Q: What is the starting design, and how does it sit on its target?

A: It is a nanobody against a YolD-like family protein from Rummeliibacillus, possibly a single domain of that protein.

Target sequence: MPLGFPKPKRVKKSAKHPDRDEFDLEELAMTLNEAMNTNKTYSFAIFIQDEPIVGKVTKMDPNTKLITIQRYGEIFKAHFLDILKVNSYEG

Starting nanobody, numbered sequentially: QVQLQESGGGLVQAGGSLRLSCAASGSNLSRYVMGWYRQAPGKQRELLASILNERRIYYADSVKDRFTISRDNAKNTVYLQINSLKPEDTAVYYCNSFRVTPDLEIYDYWGQGTQVTVSS

Predicted starting complex, target first:
């Protein structure tokens, strides 16, 4: 198990997703598709989360709408509507 | 039901060019992310280029100076211009369409591929 990756914090849960601009969601979809198909590490700003989640997109589940983000064996799942911004990650 | 048909592949000499086409039928794909991928024997499929619209285009670093993606929404067709071809560009080239709809349905369609072979 790699040393130094952050421990999971208590995840705040929301009954509602934020309001989203349709064009921003189209660009998000393209970025998530790129992330999954390039196998590169990205930083994800998540609705209500204070800290970004860093990892690789490994799954987009069409039934639950959950996006799986993995780093060093840690798994985080976020609803598509809760991913606010995706940035390239270098460290 | 969406169908994607690639064309324009073939045998070409190193330094040459080809224009790949991907004609879509069964739905208007103007709101879809259209992409070109390739896969050589024994290698993983790699994303080469994708396009949402004229302001949102992606190119892999390995091809960004030689390949150009474009789309013609009136013809429901996406293109990949592949210039200055090298033997290492030899692969099956695939067209892909991808969309997450406003009601969060995910659509992900693939063509059957077209072979590009670059001889030295």
């Amino acid at each position: 198990m790699p040393l130094g990756f952050p421990k999971p914090k208590r995840v705040k849960k929301s009954a509602k997703h934020p309001d989203r601009d349709e064009f921003d969601l189209e660009e998000l979809a393209m970025t998530l598709n790129e992330a999954m198909n390039t196998n590169k590490t990205y930083s994800f700003a998540i609705f209500i989360q204070d800290e970004p989640i860093v990892g690789k997109v490994t799954k987009m589940d069409p039934n639950t709408k959950l996006i799986t983000i993995q780093r060093y064996g840690e798994i985080f799942k976020a609803h598509f509507l809760d991913i606010l911004k995706v940035n390239s990650y270098e460290g | 039901q969406v169908q994607l048909q690639e064309s324009g592949g073939g045998l070409v000499q190193a330094g040459g060019s080809l224009r790949l086409s991907c004609a879509a039928s069964g739905s208007n794909l103007s709101r879809y992310v259209m992409g070109w991928y390739r896969q050589a024997p024994g290698k993983q499929r790699e994303l080469l280029a994708s396009i949402l619209n004229e302001r949102r285009i992606y190119y892999a670093d390995s091809v960004k100076d030689r390949f150009t993606i474009s789309r013609d929404n009136a013809k429901n067709t996406v293109y990949l211009q592949i210039n200055s071809l090298k033997p290492e560009d030899t692969a099956v080239y695939y067209c892909n369409s991808f969309r997450v709809t406003p009601d969060l349905e995910i659509y992900d369609y693939w063509g059957q591929g077209t072979q590009v072979t670059v001889s030295s």

All structures and binding changes here come from computational prediction, not measurement.

The nanobody lies along a helical stretch of the target. In CDR1, Arg31 forms salt bridges with target Glu22 and Glu26, and Val33 rests on Met30. CDR2 sets Leu52 against Glu26 and Glu27, Arg56 against Met30, Thr31 and Glu34, and Tyr58 against Glu34 and Thr38. Framework residues Tyr37 and Leu47 meet target Asn37. CDR3 covers a largely hydrophobic patch that includes Ala29, Met60, Pro62, Phe80 and Leu81.

Q: What does the first trial, E105G in CDR3, do?

A: Predicted binding is greatly reduced. Glutamate and glycine both only graze target Lys65. Elsewhere, nanobody Arg31 packs more closely and Leu52 leaves target Glu27. These contacts do not explain so large a loss.

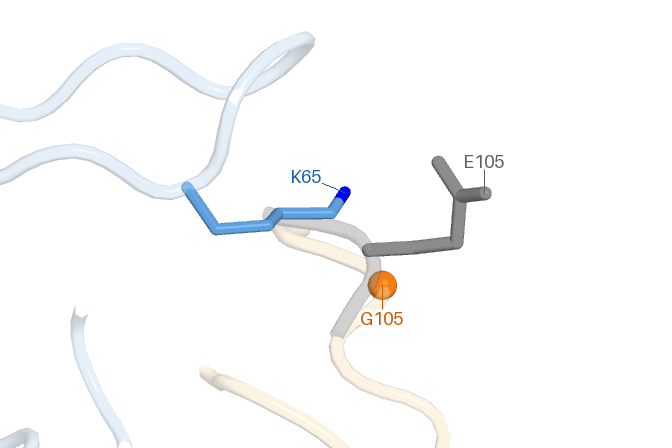
E105G beside target Lys65, with the old side chain in gray, the new one in orange and target residues in blue. Throughout, dashed lines are the polar contacts of just the one model drawn; some don't hold up in repeat predictions, and the text doesn't count them.

Q: What about L104Y, next door?

A: Predicted affinity is lower. Leu104 packs against target Lys65, Phe80 and Leu81, and its backbone hydrogen-bonds to Lys65. Tyrosine keeps Leu81 and reaches Leu25 but gives up the rest, suggesting that the larger ring cannot sit where leucine does.

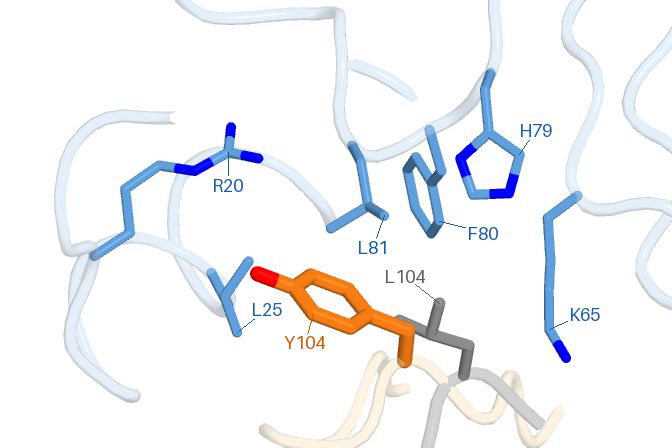
L104Y with target Leu25, Lys65, Phe80 and Leu81.

Q: And R56Y in CDR2?

A: It brings a large predicted loss, with no reliable binding pose. Arg56 lies on target Met30, hydrogen-bonds to Thr31 and forms a salt bridge with Glu34. Tyrosine lacks the positive charge and flexible reach that probably suit this acidic surface.

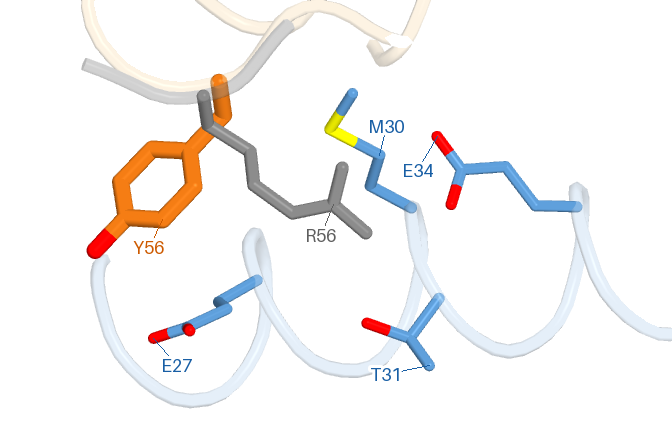
R56Y with target Glu27, Met30, Thr31 and Glu34.

Q: What happens when V100L is combined with E105G?

A: Predicted binding is improved, and this becomes the best design so far. Leu100 keeps valine's contacts with target Ala29 and Phe80 and extends to Leu28, while Gly105 only brushes Lys65 and Phe80. Nanobody Tyr37 also gains a hydrogen bond to target Asn33. Since E105G alone gives a predicted loss, the longer leucine probably drives the gain by filling the hydrophobic patch better.

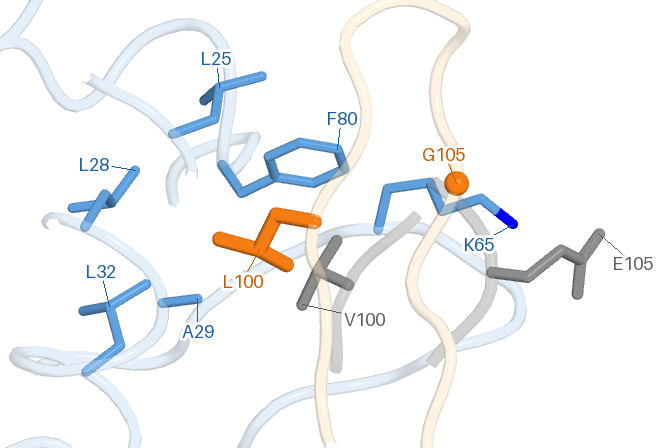
V100L and E105G with target Leu28, Ala29, Lys65 and Phe80.

Q: How does L52V fare on that design?

A: Predicted affinity is far lower, and the complex has no dependable pose. Leu52 in CDR2 now lies against target Glu26 and Met30. Valine is also hydrophobic, but may be too short to span them.

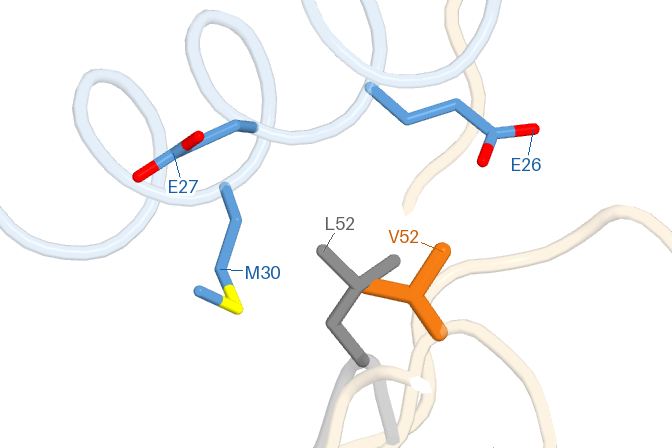
L52V with target Glu26, Glu27 and Met30.

Q: What does T101S in CDR3 do?

A: It gives a predicted gain and joins the best design so far. Threonine skims target Leu25 and Phe80, serine skims only Phe80, and nanobody Leu104 loses its packing on target Leu81. The contacts offer no clear reason for the gain.

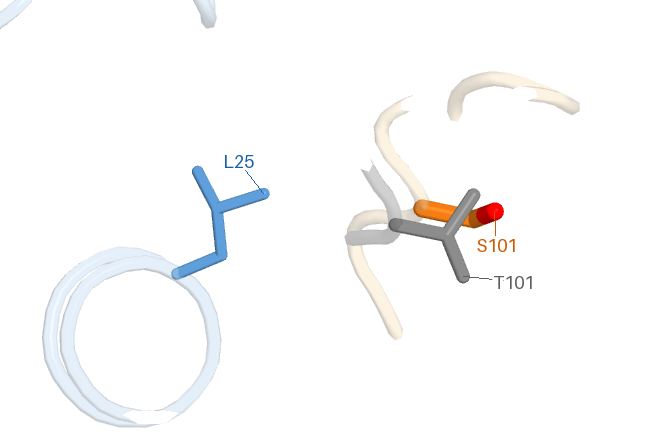
T101S beside target Leu25.

Q: And R31G together with L100P?

A: Predicted binding is sharply reduced, with no trustworthy pose. Glycine removes the salt bridges to target Glu22 and Glu26. Proline replaces the leucine lying on Leu28, Ala29 and Phe80, and restricts the backbone. Either replacement could be responsible.

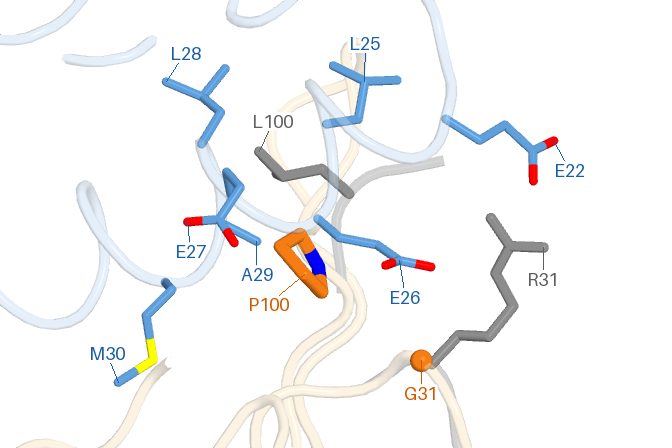
L100P and R31G, laid onto the earlier design's pose, with target Glu22, Glu26, Leu28 and Ala29.

Q: What about L52Y?

A: The predicted loss is large, and again no convincing pose emerges. A ring may be too bulky for leucine's place against target Glu26 and Met30. Taken with the valine trial, this suggests a site sensitive to both size and shape.

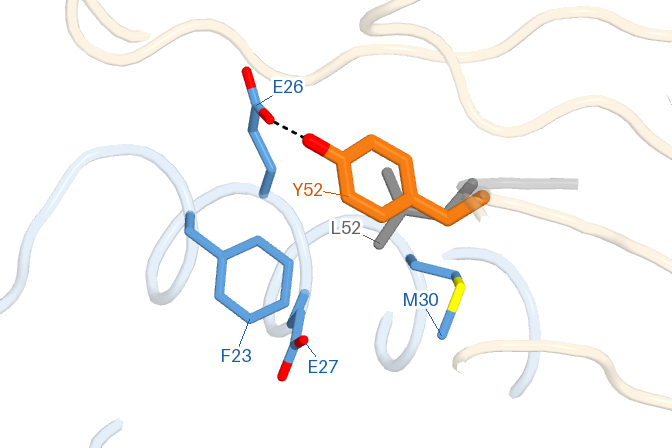
L52Y with target Phe23, Glu26, Glu27 and Met30.

Q: Does D103N change anything?

A: Predicted binding is essentially unchanged, so Asp103 stays. Neither residue makes lasting contact with the target from this CDR3 position, which may be why removing the charge matters little.

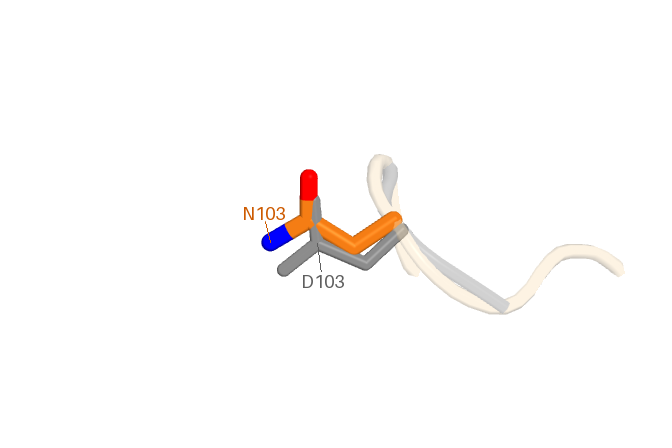
D103N, with no target residue close enough to draw.

Q: How about S50A with P102S?

A: Predicted affinity is about the same, and neither replacement is kept. In CDR2, alanine rests on target Met30 just as serine does. In CDR3, Ser102 trades proline's packing on Leu25 for a hydrogen bond to Glu22, possibly an even exchange.

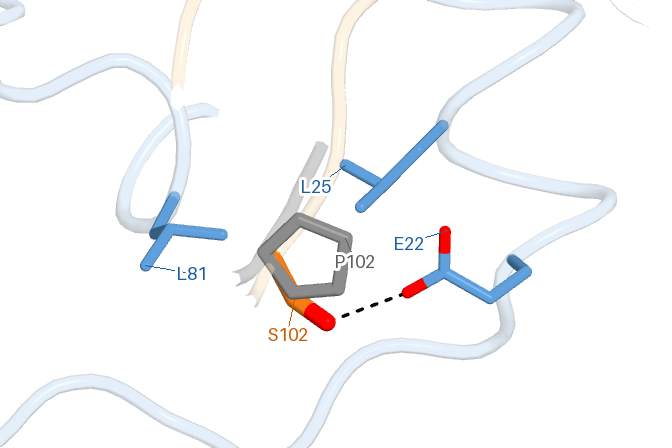
P102S with target Glu22, Leu25 and Leu81.

Q: What follows from Y58R in CDR2?

A: Predicted binding is reduced. Tyr58 packs on target Glu34 and Thr38. Arginine reaches Met30 and forms a salt bridge with Glu34, but leaves Thr38 and brings its positive charge close to Lys40. Repulsion and the loss of a hydrophobic ring may outweigh the new bridge.

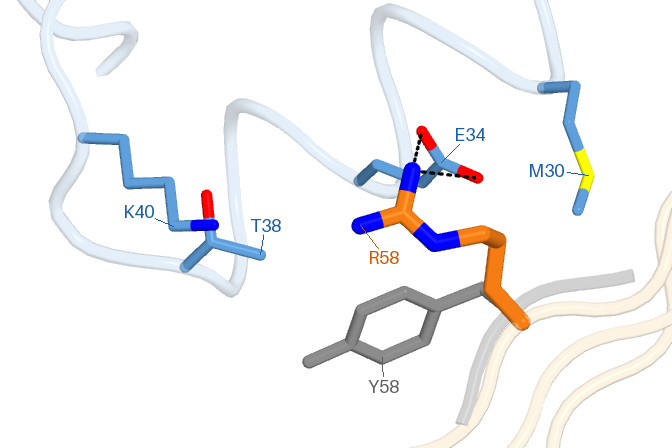
Y58R with target Met30, Glu34, Thr38 and Lys40.

Q: And Y58F?

A: There is no appreciable predicted change, so tyrosine stays. Phenylalanine covers the same target residues, Glu34 and Thr38, suggesting that the hydroxyl contributes little.

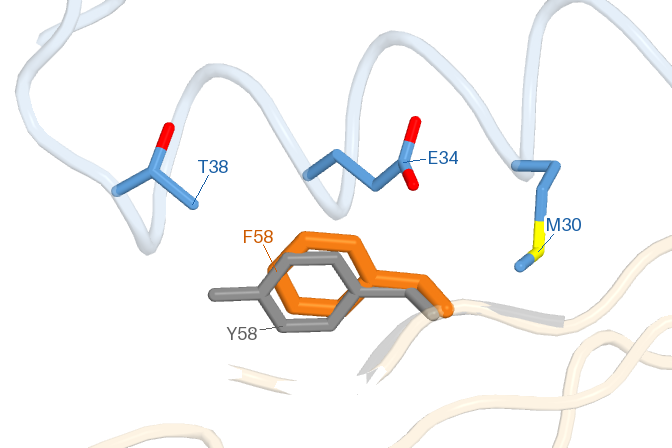
Y58F with target Met30, Glu34 and Thr38.

Q: What does V33K in CDR1 do?

A: Predicted affinity is much lower. Val33 sits on target Ala29 and Met30, whereas lysine keeps only Met30 and the pose shifts. Nanobody Ser50 leaves target Met30, Leu52 leaves Glu26, and Tyr37 loses its hydrogen bond to Asn33, although CDR3 gains some packing. A long, charged side chain seems ill suited to this hydrophobic spot.

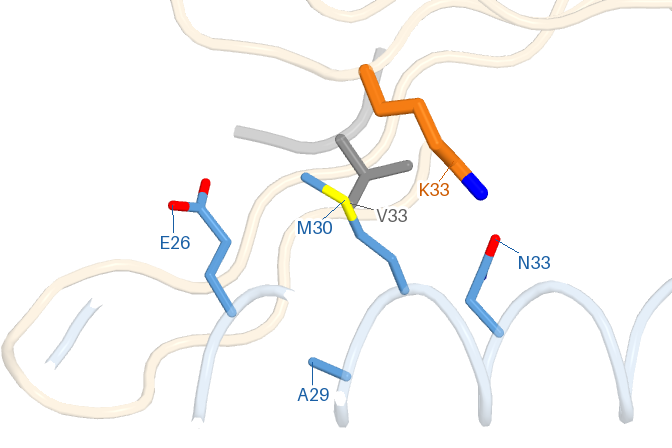
V33K with target Glu26, Ala29, Met30 and Asn33.

Q: What about V33Q with G105S?

A: The pair gives a large predicted loss and no reliable pose. Glutamine puts another long, polar side chain where valine meets target Ala29 and Met30, while serine replaces a glycine that just grazes Lys65 and Phe80. The lysine trial makes position 33 the likelier cause, but this trial cannot separate them.

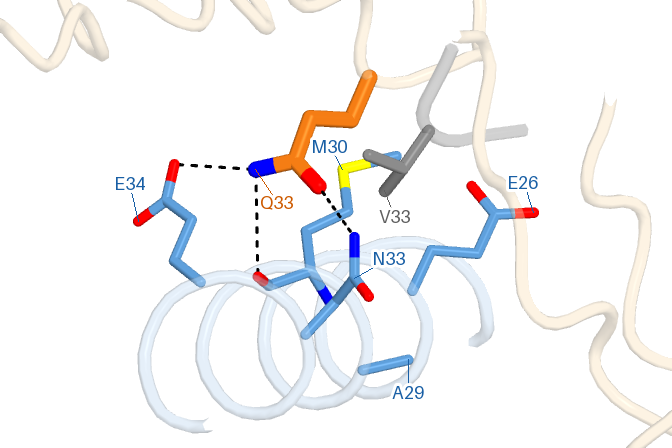
V33Q with target Ala29, Met30, Asn33 and Glu34.

Q: And S50T with Y58D?

A: Predicted binding is reduced. Thr50 keeps serine's contact with target Met30, but Asp58 gives up tyrosine's packing on Glu34 and Thr38 and only brushes Met30. A short, acidic side chain near Glu34 is a plausible cause, though neither replacement is tried alone.

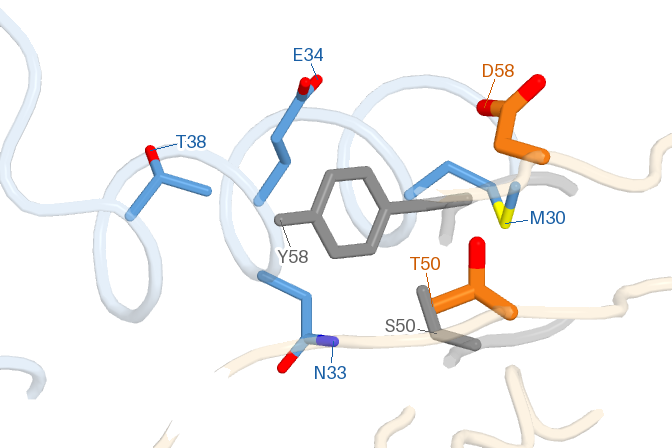
Y58D and S50T with target Met30, Asn33, Glu34 and Thr38.

Q: How do F98H and L100F fare together in CDR3?

A: Predicted affinity is far lower. Phe98 spans target Ala29, Asn33 and Met60, while histidine keeps only Ala29. Phe100 retains Phe80 but moves from Leu28 and Ala29 to Leu25, Glu26 and Leu81, with a backbone hydrogen bond to Glu26. Nanobody Tyr37 also loses its hold on target Asn37. The new contacts apparently do not make up for the old, and either replacement may contribute.

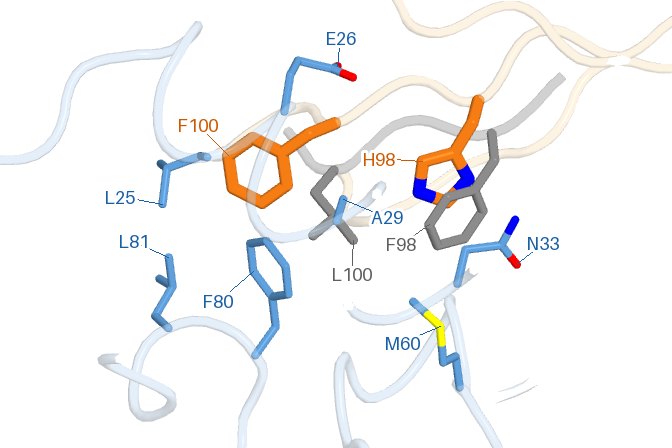
L100F and F98H with target Leu25, Glu26, Ala29, Asn33, Met60 and Phe80.

Q: What does Y107E do?

A: Predicted binding is improved, making this the best design so far. Neither tyrosine nor glutamate stays in touch with the target from this CDR3 position, so direct contacts cannot account for the gain.

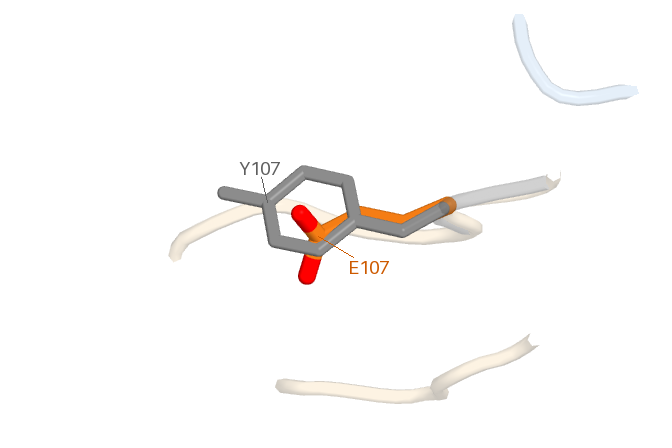
Y107E, with no target residue near enough to draw.

Q: What happens with L100V, which restores the starting residue?

A: The result is a large predicted loss. Valine keeps target Ala29 and Phe80 and touches Leu25, but no longer reaches Leu28. This trial isolates position 100 and supports the idea that leucine's reach into the patch matters, at least with Gly105 present.

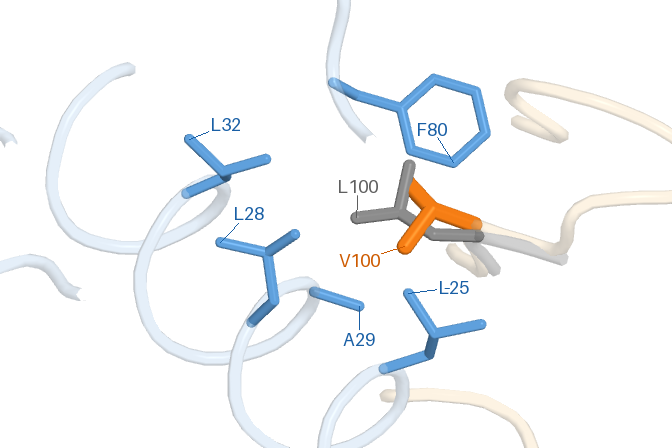
L100V with target Leu25, Leu28, Ala29, Leu32 and Phe80.

Q: And Y58L?

A: Predicted binding is about unchanged, and tyrosine is retained. Leucine packs on target Glu34 but not Thr38. Elsewhere, nanobody Ser50 gains a hydrogen bond to target Asn33 and Ile106 leaves Met60. A sizeable uncharged side chain seems sufficient here, even without a ring.

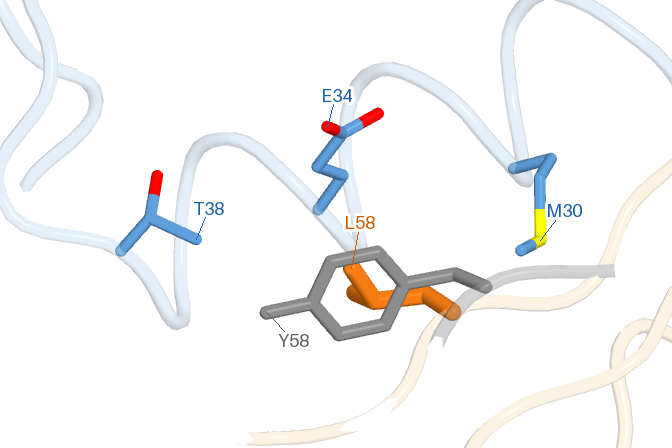
Y58L with target Met30, Glu34 and Thr38.

Q: Which design is best overall?

A: The one carrying V100L, T101S, E105G and Y107E, all in CDR3. Its predicted binding is greatly improved over the start, and its interface is modelled with confidence.

Final nanobody: QVQLQESGGGLVQAGGSLRLSCAASGSNLSRYVMGWYRQAPGKQRELLASILNERRIYYADSVKDRFTISRDNAKNTVYLQINSLKPEDTAVYYCNSFRLSPDLGIEDYWGQGTQVTVSS

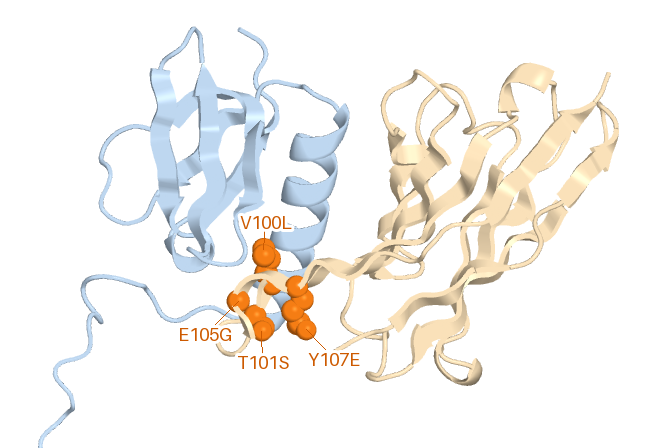
The final complex, with the target in pale blue, the nanobody in pale orange and the changed side chains as orange spheres.

Q: What does this target want from a binder?

A: The predictions favor hydrophobic side chains of well-matched size, flanked by positive charges facing the target's glutamates. On the nanobody, that means Leu100 reaching target Leu28, Ala29 and Phe80, compact Val33 on Ala29 and Met30, and Leu52 on Glu26 and Met30. Arg56 pairs with target Glu27 and Glu34. The final interface also has Arg31 and Arg99 paired with Glu22, Phe98 and Ile106 on Met60, and Tyr37 hydrogen-bonded to Asn33 and Asn37, though none of these is replaced alone.

Nanobody position 58 accepts tyrosine, phenylalanine or leucine, and position 103 takes aspartate or asparagine. Ser101 and Glu107 are favored for reasons the contacts leave open, while Gly105 appears in a predicted gain only alongside Leu100.

The predictions argue against long polar side chains at 33, valine or tyrosine at 52, tyrosine at 56 or 104, charge at 58, and shortening Leu100 to valine.